Mutating a minibinder against a bacterial cupin

The target is a bacterial Cupin 2 conserved barrel domain-containing protein.

Target sequence: MIEKKFSFTRGNEKMIEKVISDENVMINHMVLPQGTGLPEHYSNSNVYMIIVRGQMSIKLGEQEVQIYDAGDIINIPFNIKMLVTNAHEDVLEFFVVKAPHPDTMVK

Starting minibinder sequence: NRAKKRLARLLRREIQALNNMMDDFMFEGVKIENAMKAAGASKKEVKKHQKFVEKVAKPILFPADYLNALLAKVEAEIAADDGGDGDDQ

This is the structural model for those sequences.
Amino acid sequence: MIEKKFSFTRGNEKMIEKVISDENVMINHMVLPQGTGLPEHYSNSNVYMIIVRGQMSIKLGEQEVQIYDAGDIINIPFNIKMLVTNAHEDVLEFFVVKAPHPDTMVK
Amino acid sequence: NRAKKRLARLLRREIQALNNMMDDFMFEGVKIENAMKAAGASKKEVKKHQKFVEKVAKPILFPADYLNALLAKVEAEIAADDGGDGDDQ
């Protein structure tokens, strides 16, 4: 077939999974129940986050915490310190597109 | 100014290695957590694992902060040199 379909885990349980990892991009699927988050870290590529459910609380660099909602798409450049949490009642679900793939970000 | 640009590239490579290590660690941490839940681990056991992952993540973050501060200094010096070298029209 010309197209290729990719699958990801459906549900409300905490999940971090790679959906696509090829020579061009990495696309990850994230599910963060209420009160959960990711460890503080620096972005390892140029990142787009596509929020599909819930609300994201995110601290980027020295900025004040920002809140983004379902339907929002945000860009985070390479090597930005971030802290992602779900401090809200609904499950947070989002996709993370890394373009280029992190393995090729710095040559 | 060429030597400073070379140093900046080296620093970016080391930073990228740390950033990739943290990303891999986060994925493995959640993968293990989900396997524990599927095997019937208690909420207390899962929370202990989550705290362990967070505790181990800090040693990776501190070197990343340090190298980023150093890179910022080098980049500022490069920017100052480039601004002083150009012809002003």
């Amino acid at each position: 077939m010309i197209e290729k379909k990719f699958s990801f885990t459906r549900g409300n349980e905490k999940m971090i999974e790679k959906v696509i990892s090829d020579e061009n991009v990495m696309i990850n699927h994230m599910v963060l129940p209420q009160g959960t988050g990711l460890p503080e870290h620096y972005s390892n590529s140029n990142v787009y986050m596509i929020i599909v459910r819930g609300q994201m609380s995110i601290k980027l660099g020295e900025q004040e915490v920002q809140i983004y909602d379902a339907g929002d798409i945000i860009n985070i450049p390479f090597n930005i310190k971030m802290l992602v949490t779900n401090a809200h009642e609904d499950v947070l679900e989002f996709f993370v597109v890394k373009a280029p793939h992190p393995d090729t970000m710095v040559k | 100014n060429r030597a400073k640009k070379r140093l900046a590239r080296l620093l970016r490579r080391e930073i990228q290695a740390l950033n990739n290590m943290m990303d891999d660690f986060m994925f493995e941490g959640v993968k293990i957590e989900n396997a524990m839940k599927a095997a019937g681990a208690s909420k207390k056991e899962v929370k202990k694992h989550q705290k362990f992952v967070e505790k181990v993540a800090k040693p990776i973050l501190f070197p990343a902060d340090y190298l980023n501060a150093l890179l910022a200094k080098v980049e500022a010096e490069i920017a100052a040199d480039d601004g002083g070298d150009g012809d002003d029209q």

Every structure here is computed, and every binding outcome is inferred from those models rather than measured.

What does E33Q do in the binder's first helix?

Prediction: The mutation is predicted to be deleterious. E33 forms a salt bridge with target K14, whereas the uncharged glutamine only grazes that lysine. Binder N34 also loses its hydrogen bond to the lysine's backbone, suggesting that the glutamate helps hold the helix against this target loop. The starting design remains the running best.

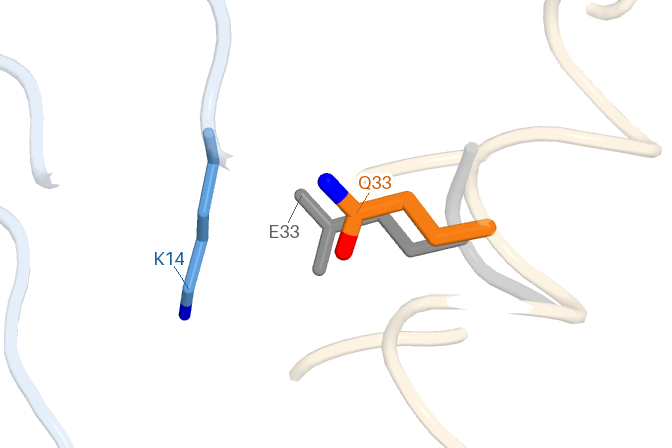
E33Q beside target K14, with the old side chain in gray, the new one in orange and the target in blue. Only one of the repeated predictions is pictured each time, with dashes for its possible hydrogen bonds; the text follows the consensus of the predictions, so the two can differ.

What happens when N19S and F27I enter the first helix together?

Prediction: Predicted binding is essentially unchanged. Serine gives up the asparagine's hydrogen bonds to target S43 and N79 but finds the backbone of target Y42. Isoleucine keeps target I16 and K18 while losing E17, N28 and M30. A new salt bridge from binder D24 to target K18 may help compensate. Neither mutation is kept.

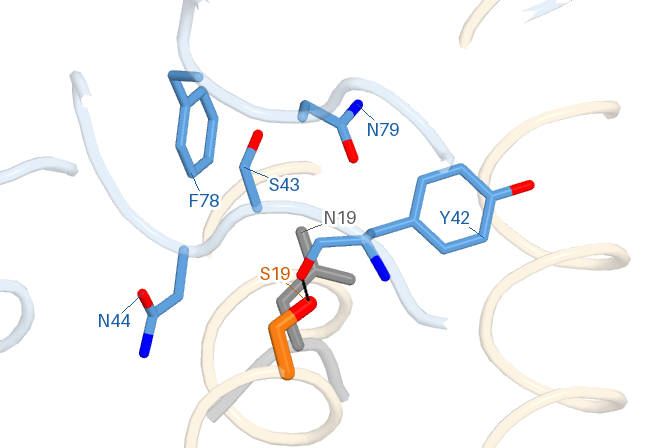
N19S with target Y42, S43, N44 and N79.

How does M26W, also in the first helix, fare?

Prediction: It is predicted to be neutral. Methionine lies against target P39 and H41, and the larger tryptophan trades H41 for I16. Nearby, binder N34 gains a hydrogen bond to the backbone of target I16, while binder E33 loses its salt bridge. These changes may cancel out, and methionine stays.

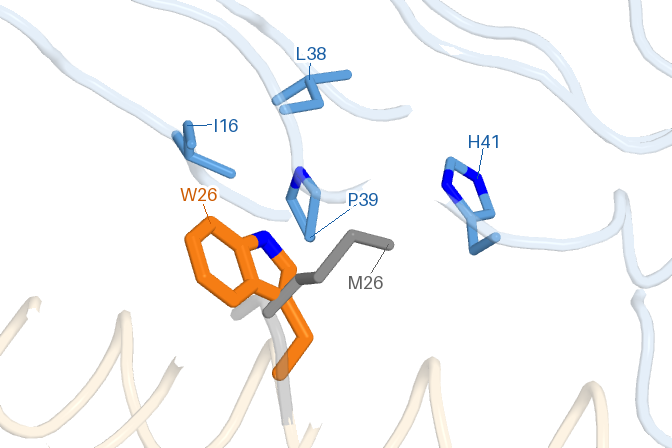
M26W among target I16, L38, P39 and H41.

What about K47R and N68M in the binder's second helix?

Prediction: Predicted affinity increases. Position 47 has no lasting target contact with either side chain. At 68, methionine still touches target Y42 and replaces a hydrogen bond to target N79 with packing. Elsewhere, binder Q16, D24 and A57 gain contacts with target N44, K18 and P39, respectively, while binder N19 loses its hydrogen bonds. A flexible nonpolar side chain plausibly suits the tyrosine ring, but neither mutation is tested alone, so the credit belongs to the pair. This mutant becomes the running best.

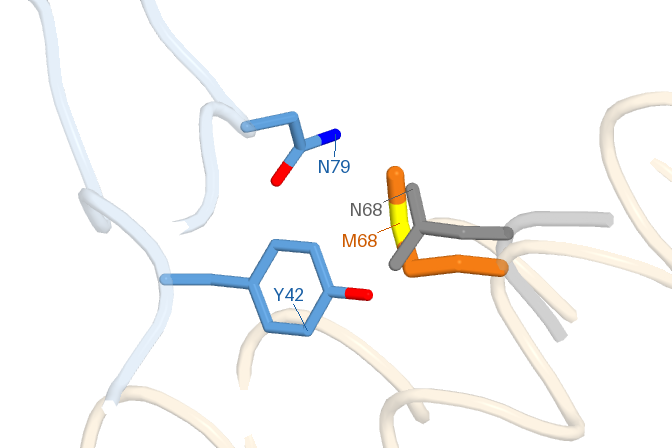
N68M next to target Y42 and N79.

What follows from adding N19Y and N20I?

Prediction: The pair is predicted to be strongly damaging. Binder N19 now touches only target Y42, while tyrosine also reaches N44, F78 and N79, hydrogen bonding to the last. Isoleucine at 20 swaps a hydrogen bond to target N44 for contact with target P102, and binder D24 loses its salt bridge. Extra contacts need not mean a better fit, and both mutations are dropped.

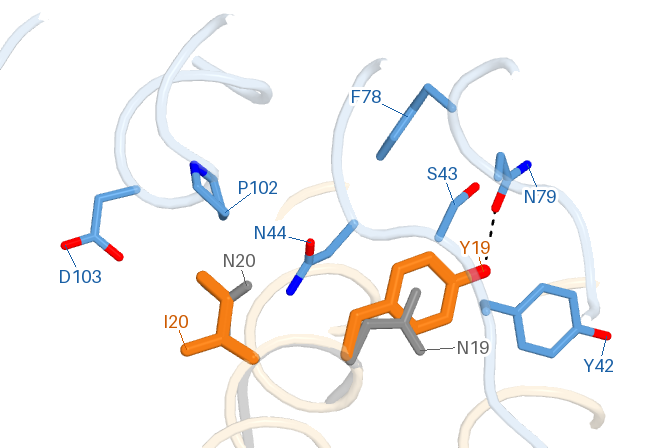
N19Y and N20I with target Y42, N44, F78, N79 and P102.

Does P59K in the second helix make a difference?

Prediction: It is predicted to be beneficial. The contacts do not explain this, since neither residue consistently meets the target. Proline lacks the backbone NH used in helical hydrogen bonding, so lysine may steady the helix that presents binder L61, D65 and M68. The running best now carries K47R, P59K and N68M.

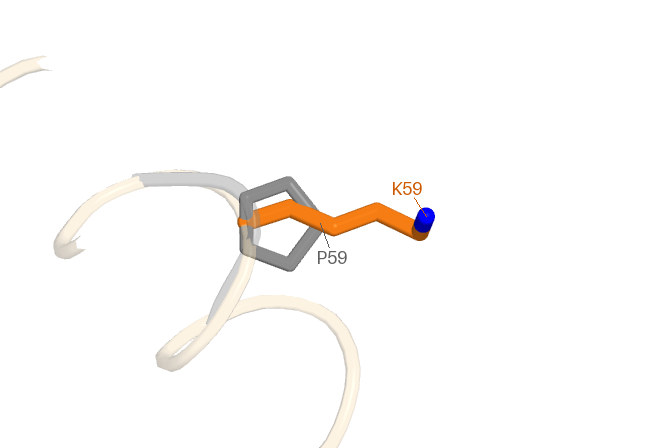
P59K, with no target residue near enough to be drawn.

How does the design respond to N19Y with D65E?

Prediction: Predicted binding is reduced. Glutamate at 65 preserves the aspartate's interactions, including the hydrogen bond to target Y42 and the salt bridge with target K81. The new tyrosine again spreads across target Y42, N44, F78 and N79, while binder Q16 stops packing against N44 and F78. The disturbance seems to center on position 19.

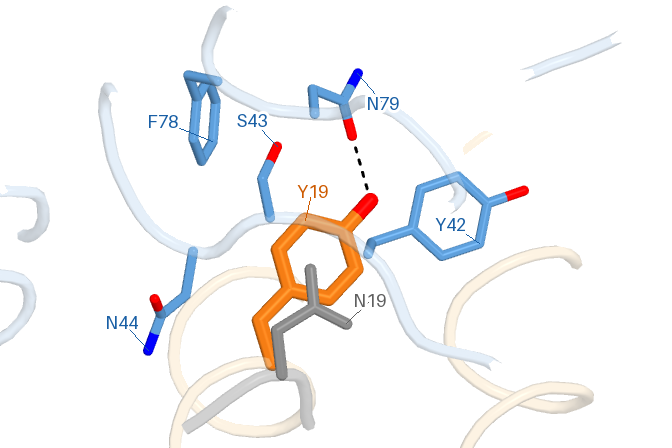
N19Y amid target Y42, N44, F78 and N79.

What does N19Y do by itself?

Prediction: Alone, it is predicted to be deleterious. Tyrosine makes the same added contacts, but packing is lost between binder R13 and target K107, binder Q16 and target N44, and binder M68 and target Y42. Since serine is tolerated here in an earlier pair, bulk is a likely problem: the ring may fit only at the expense of other contacts.

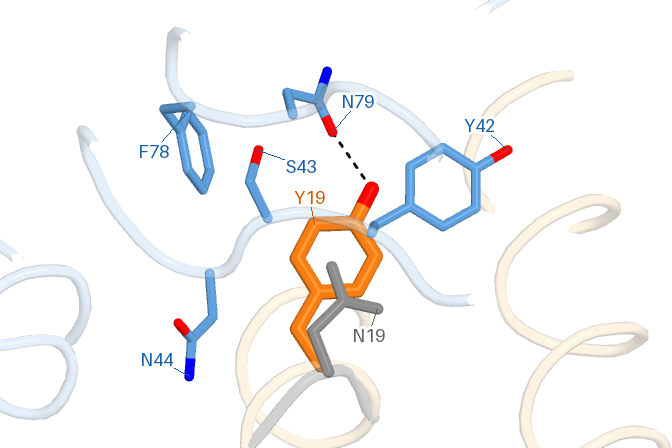
N19Y with target Y42, S43, N44, F78 and N79.

And if N19Y is paired with F27I?

Prediction: Predicted affinity decreases sharply. Tyrosine takes up its familiar contacts, and binder Q16 again loses packing against target N44 and F78. Isoleucine at 27 retains target I16 and K18 but not E17 or N28. The drop exceeds that of N19Y alone, so the smaller side chain may matter more once the helix is already disturbed.

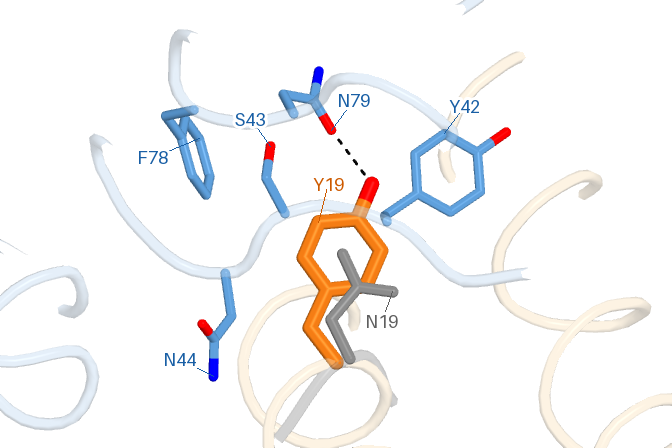
N19Y facing target Y42, N44, F78 and N79.

How do N19Y and N20I behave now that P59K is present?

Prediction: The mutant is predicted to be damaging, though less severely than before. Tyrosine hydrogen bonds to target N79, and isoleucine leaves target N44 for P102. Binder D23 picks up a hydrogen bond to target N44, but binder Q16 loses its packing there. The tyrosine alone could account for this outcome.

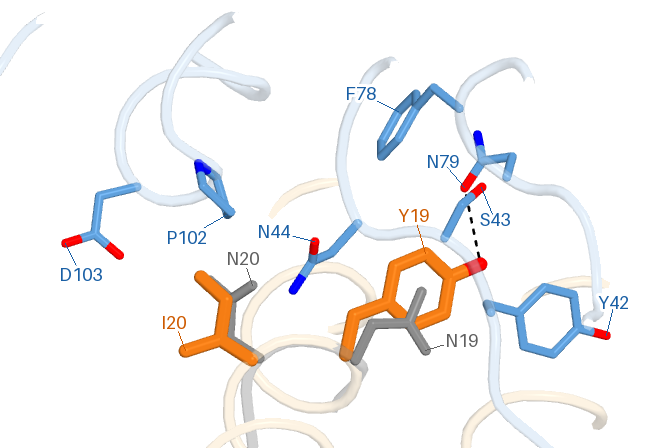
N19Y and N20I near target Y42, N44, N79 and P102.

What is the effect of F27V and L61K, one in each helix?

Prediction: Predicted affinity decreases. Valine, like isoleucine, reaches only target I16 and K18. Binder L61 rests against target E40 and Y42; lysine forms a salt bridge with E40 but leaves Y42 and brings its positive charge close to target K81. Binder D65 loses its own bridge to that lysine. Repulsion may outweigh the new attraction, although the valine's share cannot be separated.

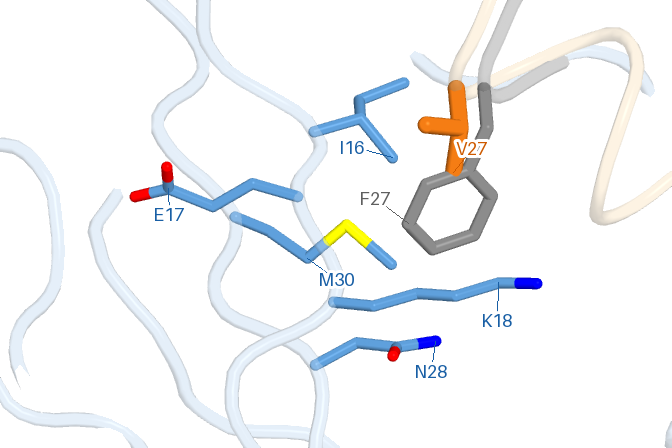
F27V with target I16, E17, K18, N28 and M30.

What comes of N20Y?

Prediction: This mutation is predicted to be deleterious. The asparagine's hydrogen bond to target N44 disappears, and tyrosine merely brushes target N44 and D103. Binder R13 also loses target K107. The large ring apparently finds no snug surface to make up for the missing bond.

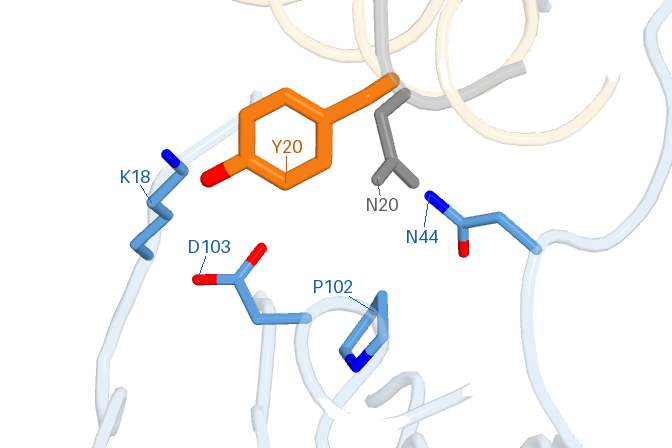
N20Y with target K18, N44, P102 and D103.

Where does F27I with A64Q lead?

Prediction: Predicted binding is reduced. Isoleucine again gives up target E17 and N28, while glutamine touches target Y42 just as alanine does. Binder N19 even regains a hydrogen bond to target N79, so the contacts offer no clear explanation. A longer, polar side chain may be less comfortable beside the target's ring, but A64Q is not tested alone.

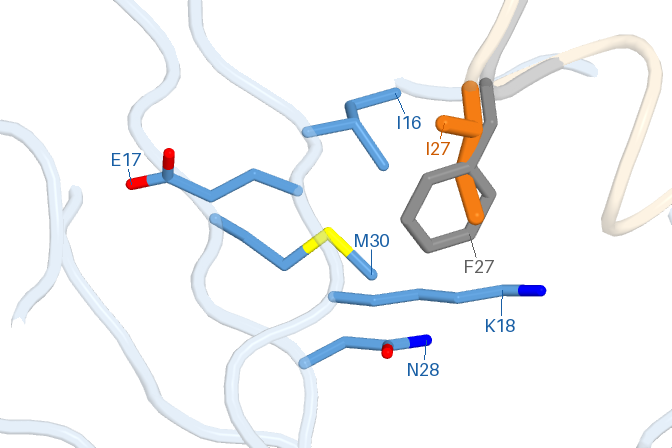
F27I beside target I16, E17, K18 and N28.

What does N20I do on its own?

Prediction: It is predicted to be tolerated. Isoleucine loses the hydrogen bond to target N44 but settles against the nonpolar ring of target P102, and binder D23 supplies a replacement bond to N44. Neither compensation appears with N20Y, which may explain the difference. The result also points to N19Y as the main liability in the N19Y and N20I pair. The running best keeps N20.

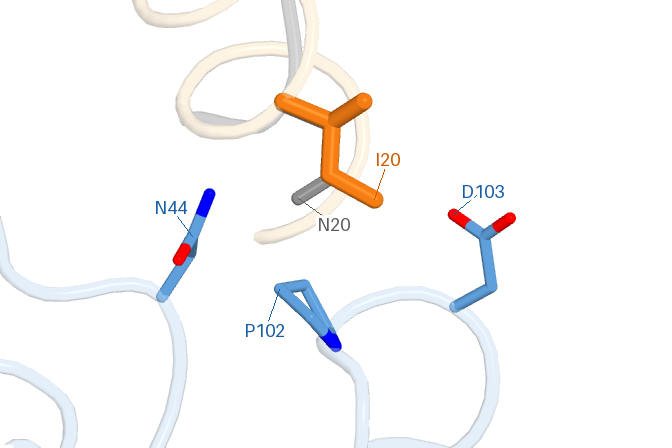
N20I with target N44, P102 and D103.

How about F27I together with D81E?

Prediction: The combination is predicted to be neutral. Position 81, in the second helix, makes no persistent target contact either way. Isoleucine at 27 holds on to target I16 and K18, which seems sufficient when the rest of the interface is intact. That casts more suspicion on A64Q in the earlier pair. Neither mutation is carried forward.

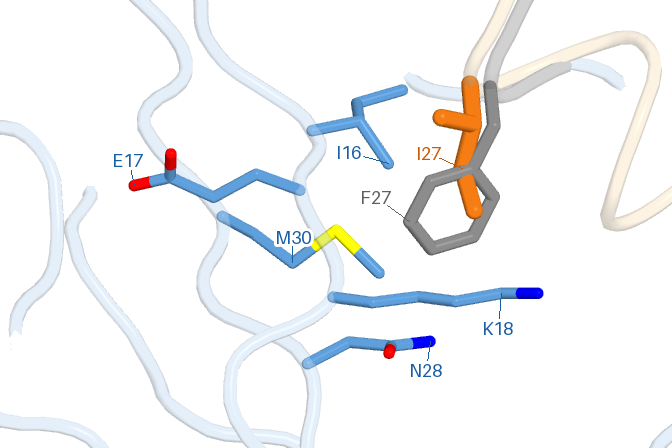
F27I among target I16, E17, K18, N28 and M30.

What happens with R13V and E33D in the first helix?

Prediction: Predicted affinity decreases. Valine at 13 touches target V106 in place of K107. Aspartate at 33 keeps the negative charge yet loses hold of target K14, and binder N34 loses its hydrogen bond to that residue's backbone. Being one carbon shorter, aspartate probably lacks the reach, though R13V may contribute too.

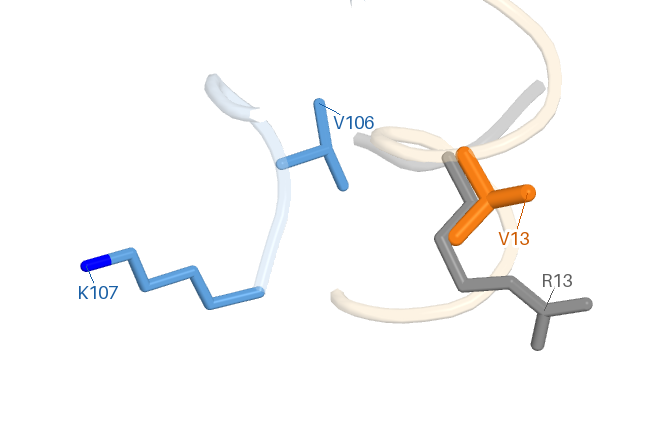
R13V next to target V106 and K107.

What do Q16V and N19Y do together?

Prediction: They are predicted to be highly deleterious. Binder Q16 hydrogen bonds to the backbone of target N44 and P102, which valine's side chain cannot do; it simply leans on target D103 and V106. The binder shifts, leaving the tyrosine with only target N44, and binder M26 and A57 lose target H41 and P39, respectively. Comparison with N19Y alone suggests that the glutamine is an anchor.

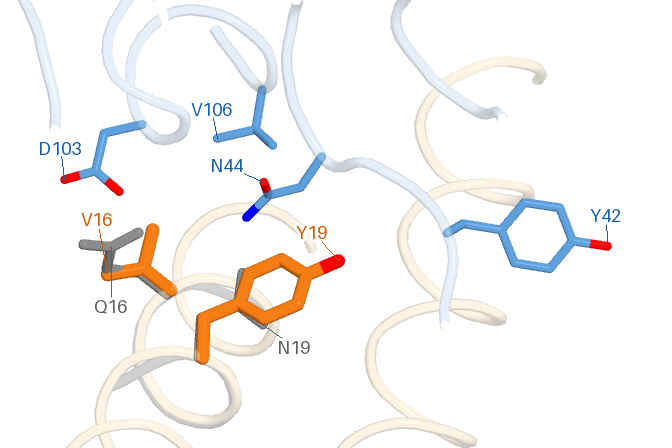
Q16V and N19Y with target Y42, N44, D103 and V106, with the old binder overlaid on the new pose.

How does the design fare with D23K and M26R?

Prediction: Predicted binding is greatly reduced, and the mutant cannot be placed reliably on the target, so its contacts are unknown. In the running best, D23 pairs with target K98 and M26 lies against target P39 and H41. Lysine would probably turn that attraction into repulsion, while arginine would put a charge where nonpolar methionine and tryptophan both fit. Either or both could be responsible.

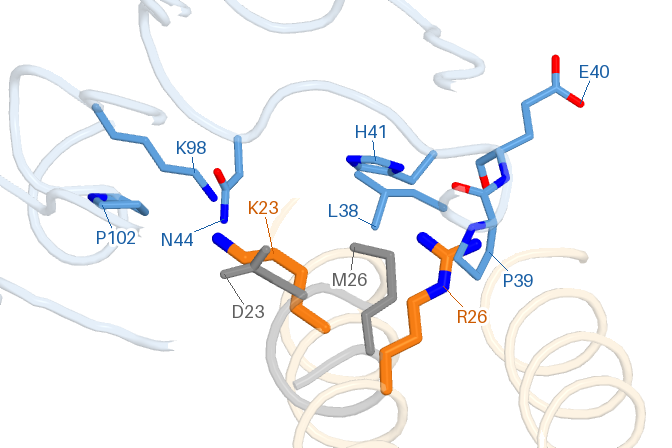
D23K and M26R overlaid on the earlier design's pose, with target P39, H41, N44 and K98.

What does E33Q do in the current running best?

Prediction: It is predicted to be damaging here as well. Glutamate both lies against target K14 and forms a salt bridge with it, whereas glutamine keeps no stable contact. Binder R13 also loses target K107. Because glutamine has about the same reach as glutamate, the missing charge is the likely cause.

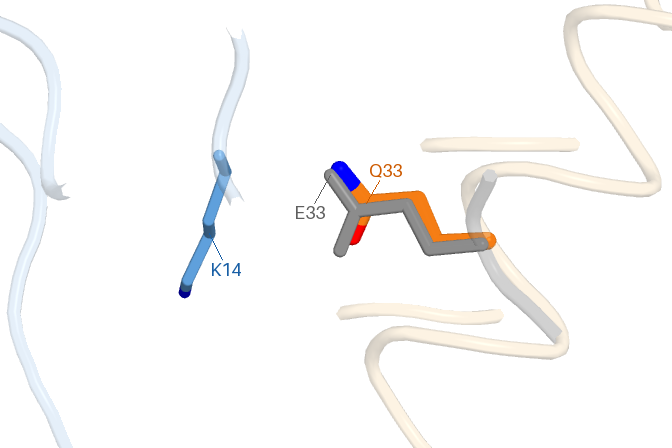
E33Q with target K14.

The best design overall carries K47R, P59K and N68M. Its predicted binding is greatly improved over the start, and its interface is modelled with confidence.

Final sequence: NRAKKRLARLLRREIQALNNMMDDFMFEGVKIENAMKAAGASKKEVRKHQKFVEKVAKKILFPADYLMALLAKVEAEIAADDGGDGDDQ

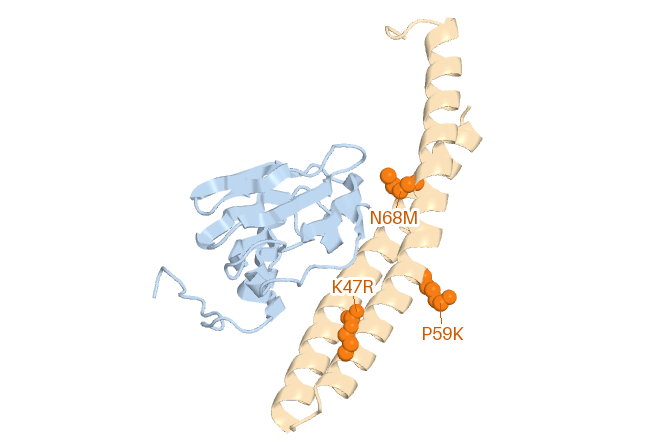
The whole final complex, with the target in pale blue, the binder in pale orange and the side chains changed from the start as orange spheres.

Against this target, the predictions favor a first helix held by well-placed polar side chains. Binder Q16 hydrogen bonds to the backbone of target N44 and P102, binder D23 pairs with target K98, and binder E33 and N34 hold target K14. Position 33 appears to need both the charge and the length of glutamate. Among these anchors, hydrophobic binder residues M22, M26, F27 and V30 cover the target surface around H41, P39 and I16. Tryptophan is tolerated at 26, as is isoleucine at 20 or, in an otherwise undisturbed interface, at 27. Position 19 does best with something small and polar.

On the second helix, the predictions favor surrounding target Y42 with nonpolar L61, A64 and M68, plus an acidic side chain at 65 that engages both target Y42 and K81. They also favor lysine over proline at 59, even without a target contact. They disfavor tyrosine at 19 or 20 and glutamine at 33. On the less direct evidence of paired mutations, they also argue against valine at 16, aspartate at 33, glutamine at 64, and positive charges at 23, 26 and 61.